A phenylalanine in a loop near the C terminus of the target, a prebacteriocin from Lactobacillaceae, is the most distinctive residue of the site: side chains from all three helices of the starting 73-residue minibinder gather around it. All structures and outcomes here are computational predictions, untested by experiment.

Target: MTEENSEILLNKMSKAYMDPEVEKIPELKKILLKHASELNENMSYIQVVTGLSNEISAYYLKHHSIPESVLNVYNHIKSEVRSGKIDADEMRKHALAAGILSFPINFGSL

Starting binder: SKKEKEKLIKEIKKLTKEVLKKHGIEGLSDDEIEEAAAQFLYIYGPTPGTPIELMTEEELKEAIEAYKKYLSQ

Predicted complex (target, then binder):
């Protein structure tokens, strides 16, 4: 259920936001706050998790490190995809529409 | 294990270079190869958007199979 999933995700995001290590990283605080606001404003769950997971992944690719509390948020989303609670193909469609797939090569379309 | 994951990640980077070469792209830095892998695996991999260094061994093996399938076409 999307309301139950949102509550669990928001709890993990709140814990990450309060993490002393994250307090030192404004970029991660902004990511967490933005997507928590989206969940509270009734943006669809799949749109939120697509954007949130992408920004966390982009942060890791740029900095090659990530606080464990933020990794926990990321891994929760990943577990929902692997269990089928989040449809991976729908996630890909939202990522494509949002322009997340921006590398100069088109490996293929969804 | 850590050593097994490092081996699988090296294999994925090799496969990423093979895909890029088929598209006429060579000479990318290690960071650029990692980004290309993330984009490729967003489409064909087990979990959209997961950097290879954050994948489990199971996910890395699935990613390698996705590359092999793509390259066999």
């Amino acid at each position: 259920m999307t309301e139950e999933n949102s509550e669990i995700l928001l709890n993990k995001m709140s814990k990450a936001y309060m993490d002393p290590e994250v307090e030192k990283i404004p970029e991660l605080k902004k990511i967490l706050l933005k997507h928590a606001s989206e969940l509270n404003e009734n943006m669809s769950y799949i749109q939120v998790v697509t954007g949130l997971s992408n920004e966390i992944s982009a942060y890791y690719l740029k900095h090659h490190s990530i606080p464990e509390s933020v990794l926990n948020v990321y891994n929760h989303i990943k577990s929902e995809v692997r269990s089928g609670k989040i449809d991976a193909d729908e996630m890909r469609k939202h990522a494509l529409a949002a322009g997340i797939l921006s590398f100069p090569i088109n490996f293929g379309s969804l | 294990s850590k050593k097994e994951k490092e081996k699988l990640i090296k294999e994925i980077k090799k496969l990423t270079k093979e895909v890029l070469k088929k598209h006429g792209i060579e000479g990318l830095s290690d960071d650029e190869i990692e980004e290309a892998a993330a984009q490729f695996l967003y489409i064909y991999g087990p979990t959209p958007g997961t950097p290879i260094e954050l994948m489990t061994e199971e996910e890395l093996k699935e990613a390698i199979e996705a590359y092999k399938k793509y390259l066999s076409q």

That residue is the target's Phe107, which shares its hydrophobic loop with Leu101, Phe103 and Ile105. The binder's central loop lies against target helices bearing Tyr60 and Tyr74, and its third helix faces the target's Lys78 and Arg82. Each mutant is made from the running best, initially the starting binder, and compared with it.

## Mutant 1

With Gln39 to Met and Leu54 to Tyr, computed binding goes down. In the running best, Gln39 in helix 2 rests on the target's Leu101 and Phe103, and Leu54 in the central loop fits against its Tyr60 and Leu71. The larger tyrosine may crowd that spot, but the mutant has no reliable pose to show this.

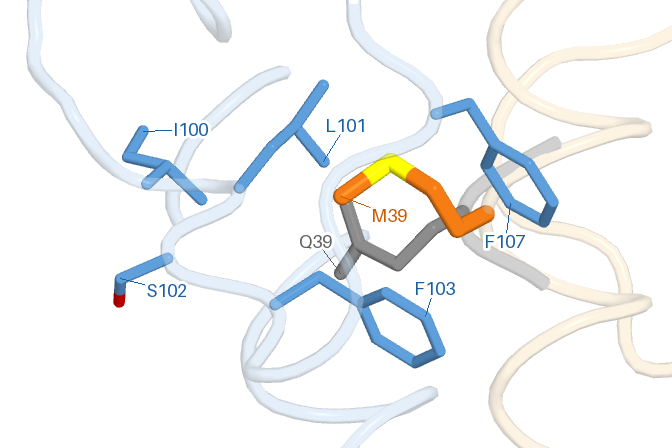
Gln39 to Met near Leu101, Phe103 and Phe107, with the old side chain gray, the new one orange and target residues blue. In every panel, a dashed line is a polar contact in that particular model; the text follows the consensus of the predictions, so the two can differ.

## Mutant 2

Val19 to Glu and Glu58 to Lys give a predicted loss. The first puts a charge where helix 1 covered the target's Phe107; the second replaces a salt-bridge partner of its Arg82 with a like charge. Either could be costly, though the new contacts cannot be placed with confidence.

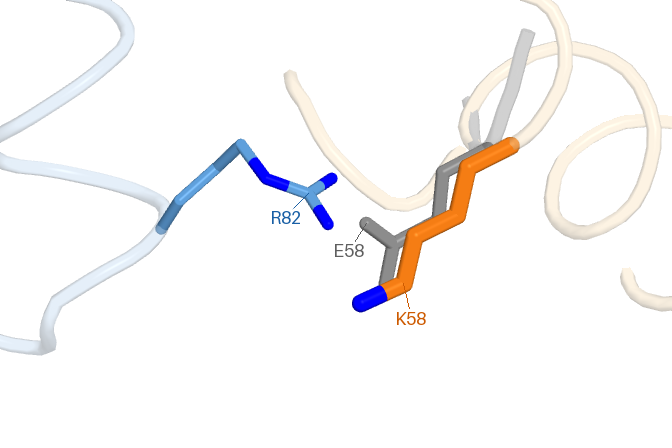
Glu58 to Lys beside the target's Arg82.

## Mutant 3

Glu58 to Ala with Glu59 to Lys is strongly disfavored by the calculation. Both helix 3 glutamates formed salt bridges with the target's Arg82, and Glu59 also paired with its Lys78. No dependable pose emerges, plausibly because a positive charge now faces this basic patch in place of the acids.

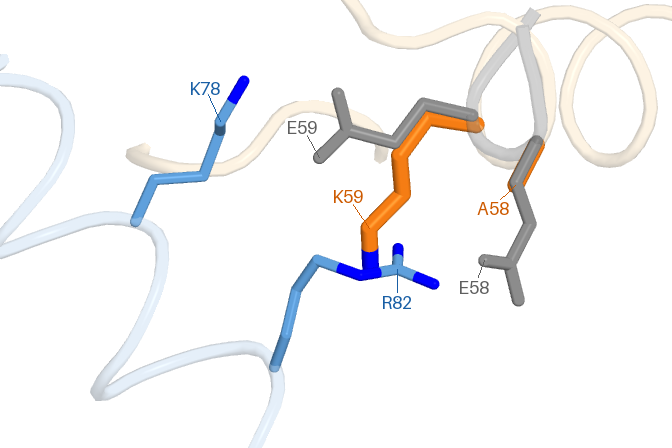
Glu59 to Lys and Glu58 to Ala, overlaid on the earlier pose, with the target's Lys78 and Arg82.

## Mutant 4

Ala36 to Pro and Thr50 to Val leave computed binding essentially unchanged. Pro36 touches the target's Phe103 as alanine did. Val50 loses threonine's hydrogen bonds to the target's Tyr74 but stays against the ring and reaches Lys78, so nonpolar contact may compensate. The mutations are not kept.

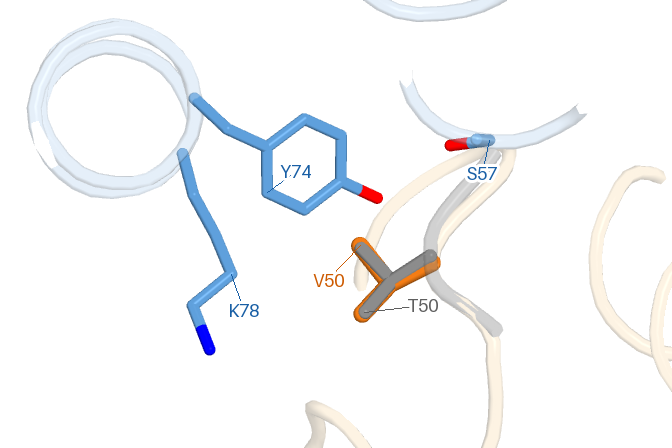
Thr50 to Val among the target's Ser57, Tyr74 and Lys78.

## Mutant 5

Computed binding falls with Tyr42 to His and Pro48 to Arg. His42 retains contact with the target's Ala95 and Leu101 but loses Arg92, as do the backbone hydrogen bonds from binder residues 42, 43 and 45. Arg48 still touches the target's Met91, but sits near Arg92, which probably repels it.

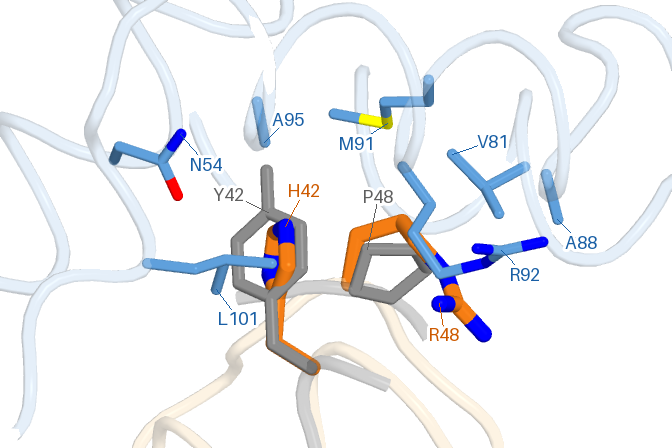
Tyr42 to His and Pro48 to Arg near the target's Met91, Arg92, Ala95 and Leu101.

## Mutant 6

The calculation disfavors Pro46 to Val with Tyr70 to Phe. Pro46, in the central loop, only grazed the target's Arg82, while Tyr70 in helix 3 lay against its Phe107. The mutant's pose is uncertain, so altered loop shape and the missing hydroxyl both remain possible causes.

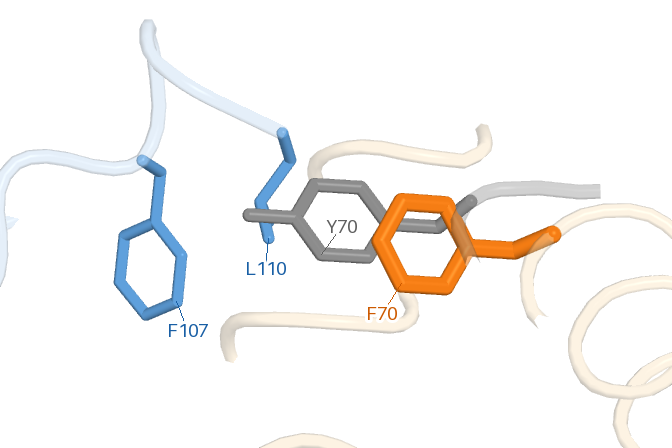
Tyr70 to Phe beside the target's Phe107 and Leu110.

## Mutant 7

Pro46 to Ile and Glu59 to Leu produce a large predicted loss. Leucine cannot make the glutamate's salt bridges to the target's Lys78 and Arg82, and a branched side chain at 46 may distort the loop. The model finds no trustworthy arrangement of the complex.

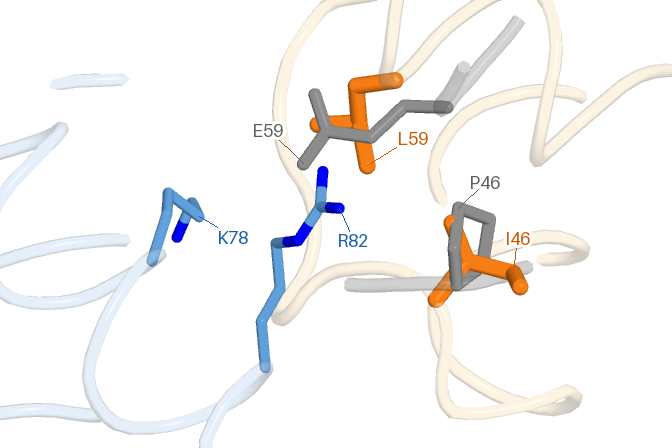
Glu59 to Leu and Pro46 to Ile with the target's Lys78 and Arg82.

## Mutant 8

For Ala38 to Ile and Glu53 to Leu, computed binding goes down. Ala38 in helix 2 had marginal contact with the target's Leu61, and Glu53 in the central loop hydrogen-bonded to its Tyr60. Leucine cannot form that bond, which may matter, although the new pose is unresolved.

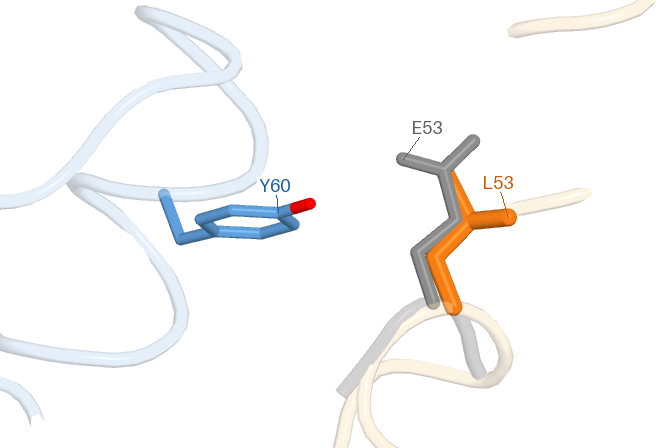
Glu53 to Leu next to the target's Tyr60.

## Mutant 9

Ile25 to Leu and Leu28 to Asp, both in the loop after helix 1, make no appreciable difference to computed binding. Leu25 preserves the nonpolar contact with the target's Ile105. Asp28 gives up only a faint touch on its Phe103, suggesting a peripheral position. The running best stays.

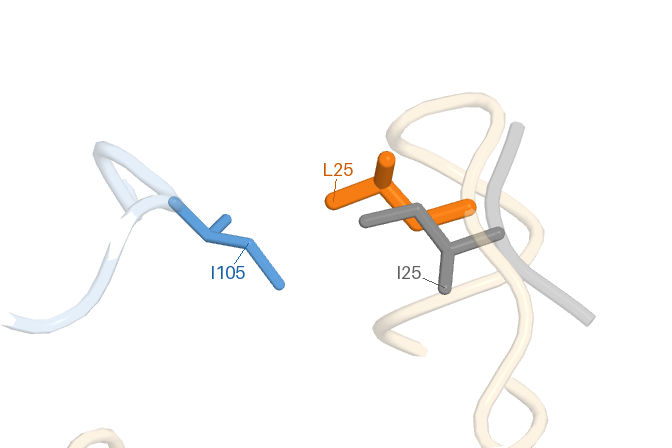
Ile25 to Leu against the target's Ile105.

## Mutant 10

Gln39 to Leu and Pro48 to Ile yield a large predicted gain. Leu39 offers a fully nonpolar side chain to the same target residues, Leu101 and Phe103. Where Pro48 lay on the target's Ala88, Met91 and Arg92, Ile48 settles among Tyr74, Ile77, Lys78, Val81 and Met91. Filling this largely hydrophobic hollow plausibly outweighs the lost Thr47 contacts and the lost hydrogen bond from the binder's Gly49 to the target's Tyr74. This mutant becomes the running best.

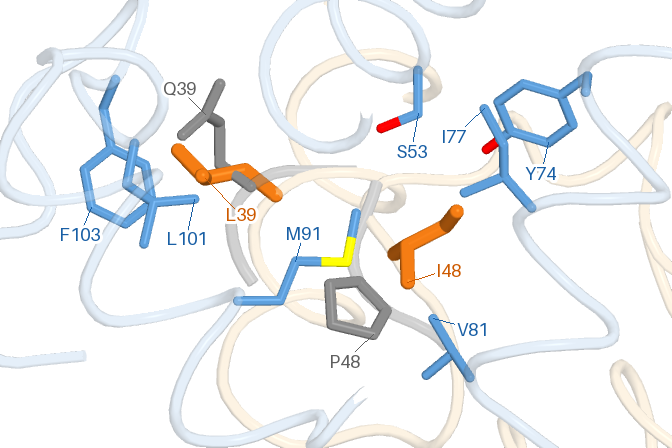
Pro48 to Ile and Gln39 to Leu with the target's Tyr74, Ile77, Val81, Met91, Leu101 and Phe103.

## Mutant 11

Leu20 to Ala with Glu62 to Pro is disfavored by the calculation. Ala20 in helix 1 still reaches the target's Phe107, with less surface to offer. Pro62 loses the salt bridge to its Arg82 and may disturb helix 3, where Glu59 no longer lies against the target's Lys78.

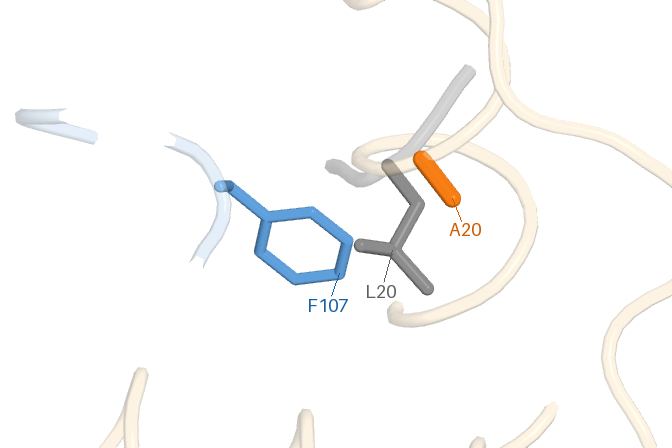
Leu20 to Ala beside the target's Phe107.

## Mutant 12

With Glu34 to Gln and Pro46 to Gly, computed binding goes up. Gln34 in helix 2 skims the target's Leu61 and His64 just as glutamate did, and Gly46 drops a slight contact with its Arg82. The contacts do not explain the gain, though glycine might let the loop relax. Both mutations join the running best.

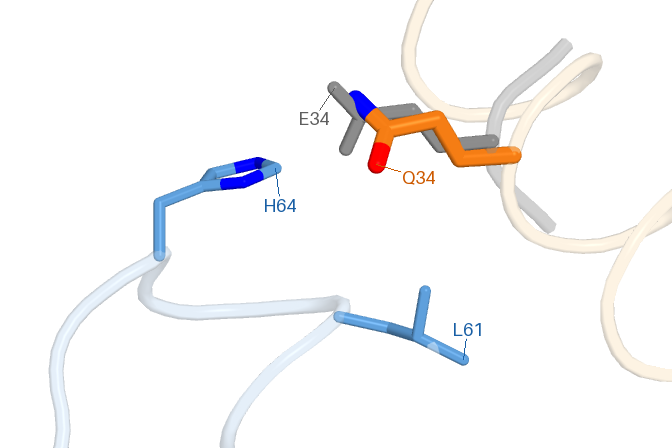
Glu34 to Gln near the target's Leu61 and His64.

## Mutant 13

Computed binding holds about level with Leu39 to Gln and Ala66 to Val. Gln39 meets the target's Leu101, Phe103 and Phe107 as leucine does, and position 66 has no stable target contact either way. This hints that Ile48 mattered more in mutant 10, though neither mutation was tested alone. The running best keeps Leu39 and Ala66.

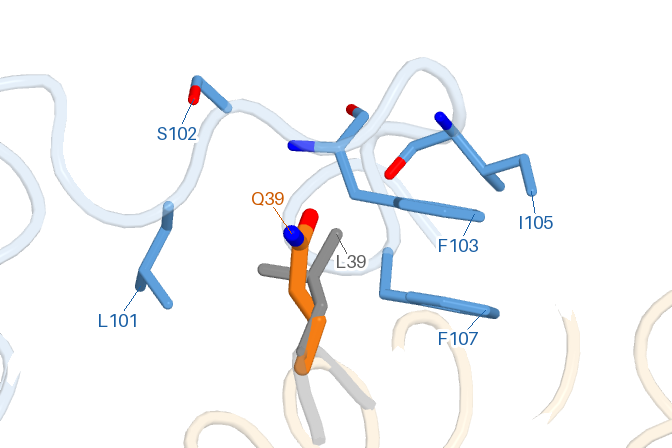
Leu39 to Gln among the target's Leu101, Phe103 and Phe107.

## Mutant 14

Glu35 to Lys and Glu59 to Leu send computed binding sharply down. Glu35 in helix 2 rested on the target's Leu61, and Glu59 paired with its Lys78 and Arg82. The pose is unreliable, but the parallel with mutant 7 points toward the lost salt bridges.

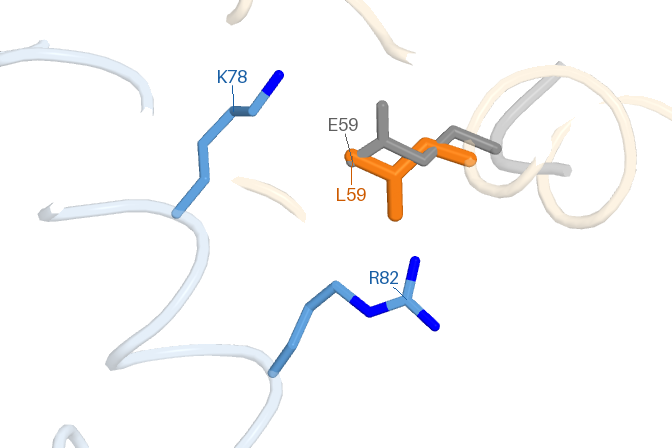
Glu59 to Leu facing the target's Lys78 and Arg82.

## Mutant 15

A large predicted loss follows Gly49 to Arg and Glu58 to Asp. Arg49 keeps the backbone bond to the target's Ser57 and adds hydrogen bonds to its Asn54 and Tyr74, but the binder's Thr50 loses its backbone bond to Tyr74, and Leu39 leaves the target's Phe107. Asp58, though still acidic, no longer holds the target's Arg82, probably because it is too short.

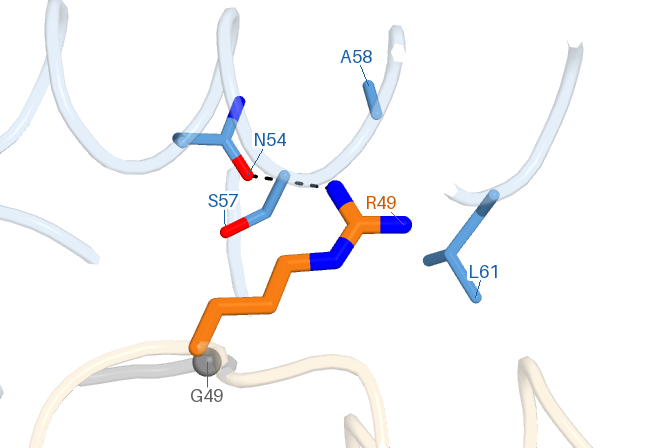
Gly49 to Arg near the target's Asn54, Ser57, Ala58 and Leu61.

## Mutant 16

The calculation strongly disfavors Leu39 to Phe with Leu54 to Ala. Phenylalanine may be too bulky for the space among the target's Leu101, Phe103 and Phe107, while alanine removes most of the side chain that met its Tyr60 and Leu71. No credible pose is available to separate these effects.

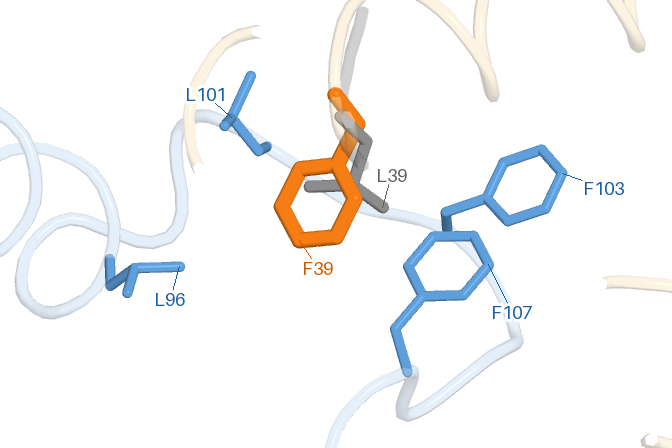
Leu39 to Phe, overlaid on the earlier pose, with the target's Leu96, Leu101, Phe103 and Phe107.

## Mutant 17

Leu20 to Ala and Glu59 to Gln bring a large predicted loss. Alanine trims a side chain that covered the target's Phe103 and Phe107. Glutamine keeps glutamate's shape without its charge, suggesting that the target's Lys78 and Arg82 need an acid here, although the mutant's pose is undetermined.

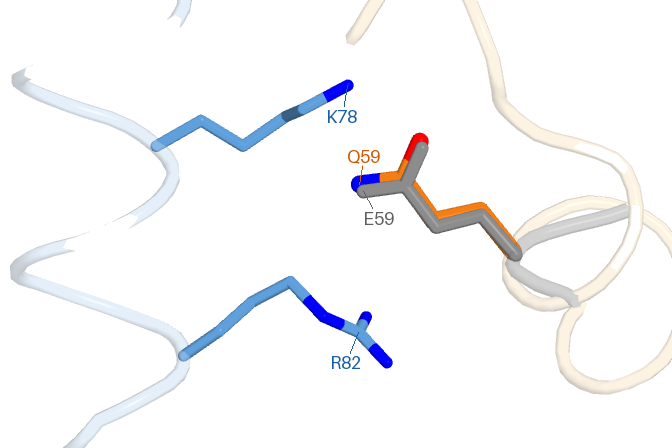
Glu59 to Gln, overlaid on the earlier pose, with the target's Lys78 and Arg82.

## What the predictions favor

The best design is mutant 12, which carries Gln34, Leu39, Gly46 and Ile48. It has a confidently modelled interface and far better computed binding than the starting binder.

Final binder: SKKEKEKLIKEIKKLTKEVLKKHGIEGLSDDEIQEAAALFLYIYGGTIGTPIELMTEEELKEAIEAYKKYLSQ

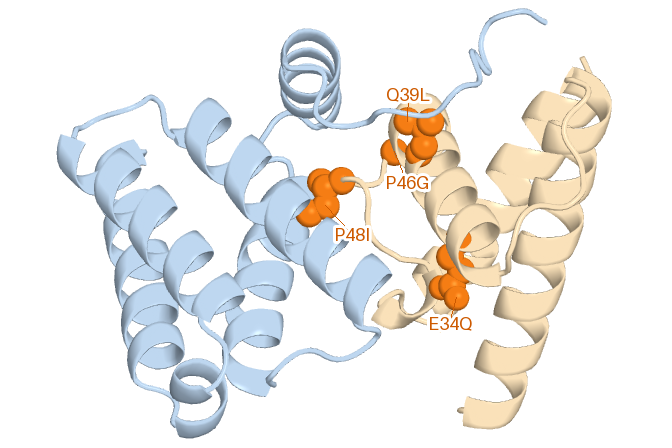
The final complex, with the target pale blue, the binder pale orange and side chains that differ from the start as orange spheres.

Because mutations came in pairs, each positional preference is an inference. The predictions favor nonpolar and aromatic cover for the target's Leu101, Phe103, Ile105 and Phe107, supplied by the binder's Val19, Leu20, Ile25, Leu39, Phe40, Tyr44 and Tyr70. Glutamine also appears acceptable at 39, as does leucine at 25.

In the binder's central loop, they favor a branched hydrophobic residue at 48 for the hollow by the target's Tyr74, Val81 and Met91, with glycine at 46 and 49. The binder's Glu53 and Leu54 suit the target's Tyr60, and its Tyr42 suits the surface around Arg92.

The most consistent preference is for glutamates at binder positions 58, 59 and 62, opposite the target's Lys78 and Arg82; every mutant that replaces Glu59 shows a large predicted loss. The calculations argue against neutralizing, reversing or shortening these acids, placing positive charge near the target's Arg92, and making Leu54 much larger or smaller.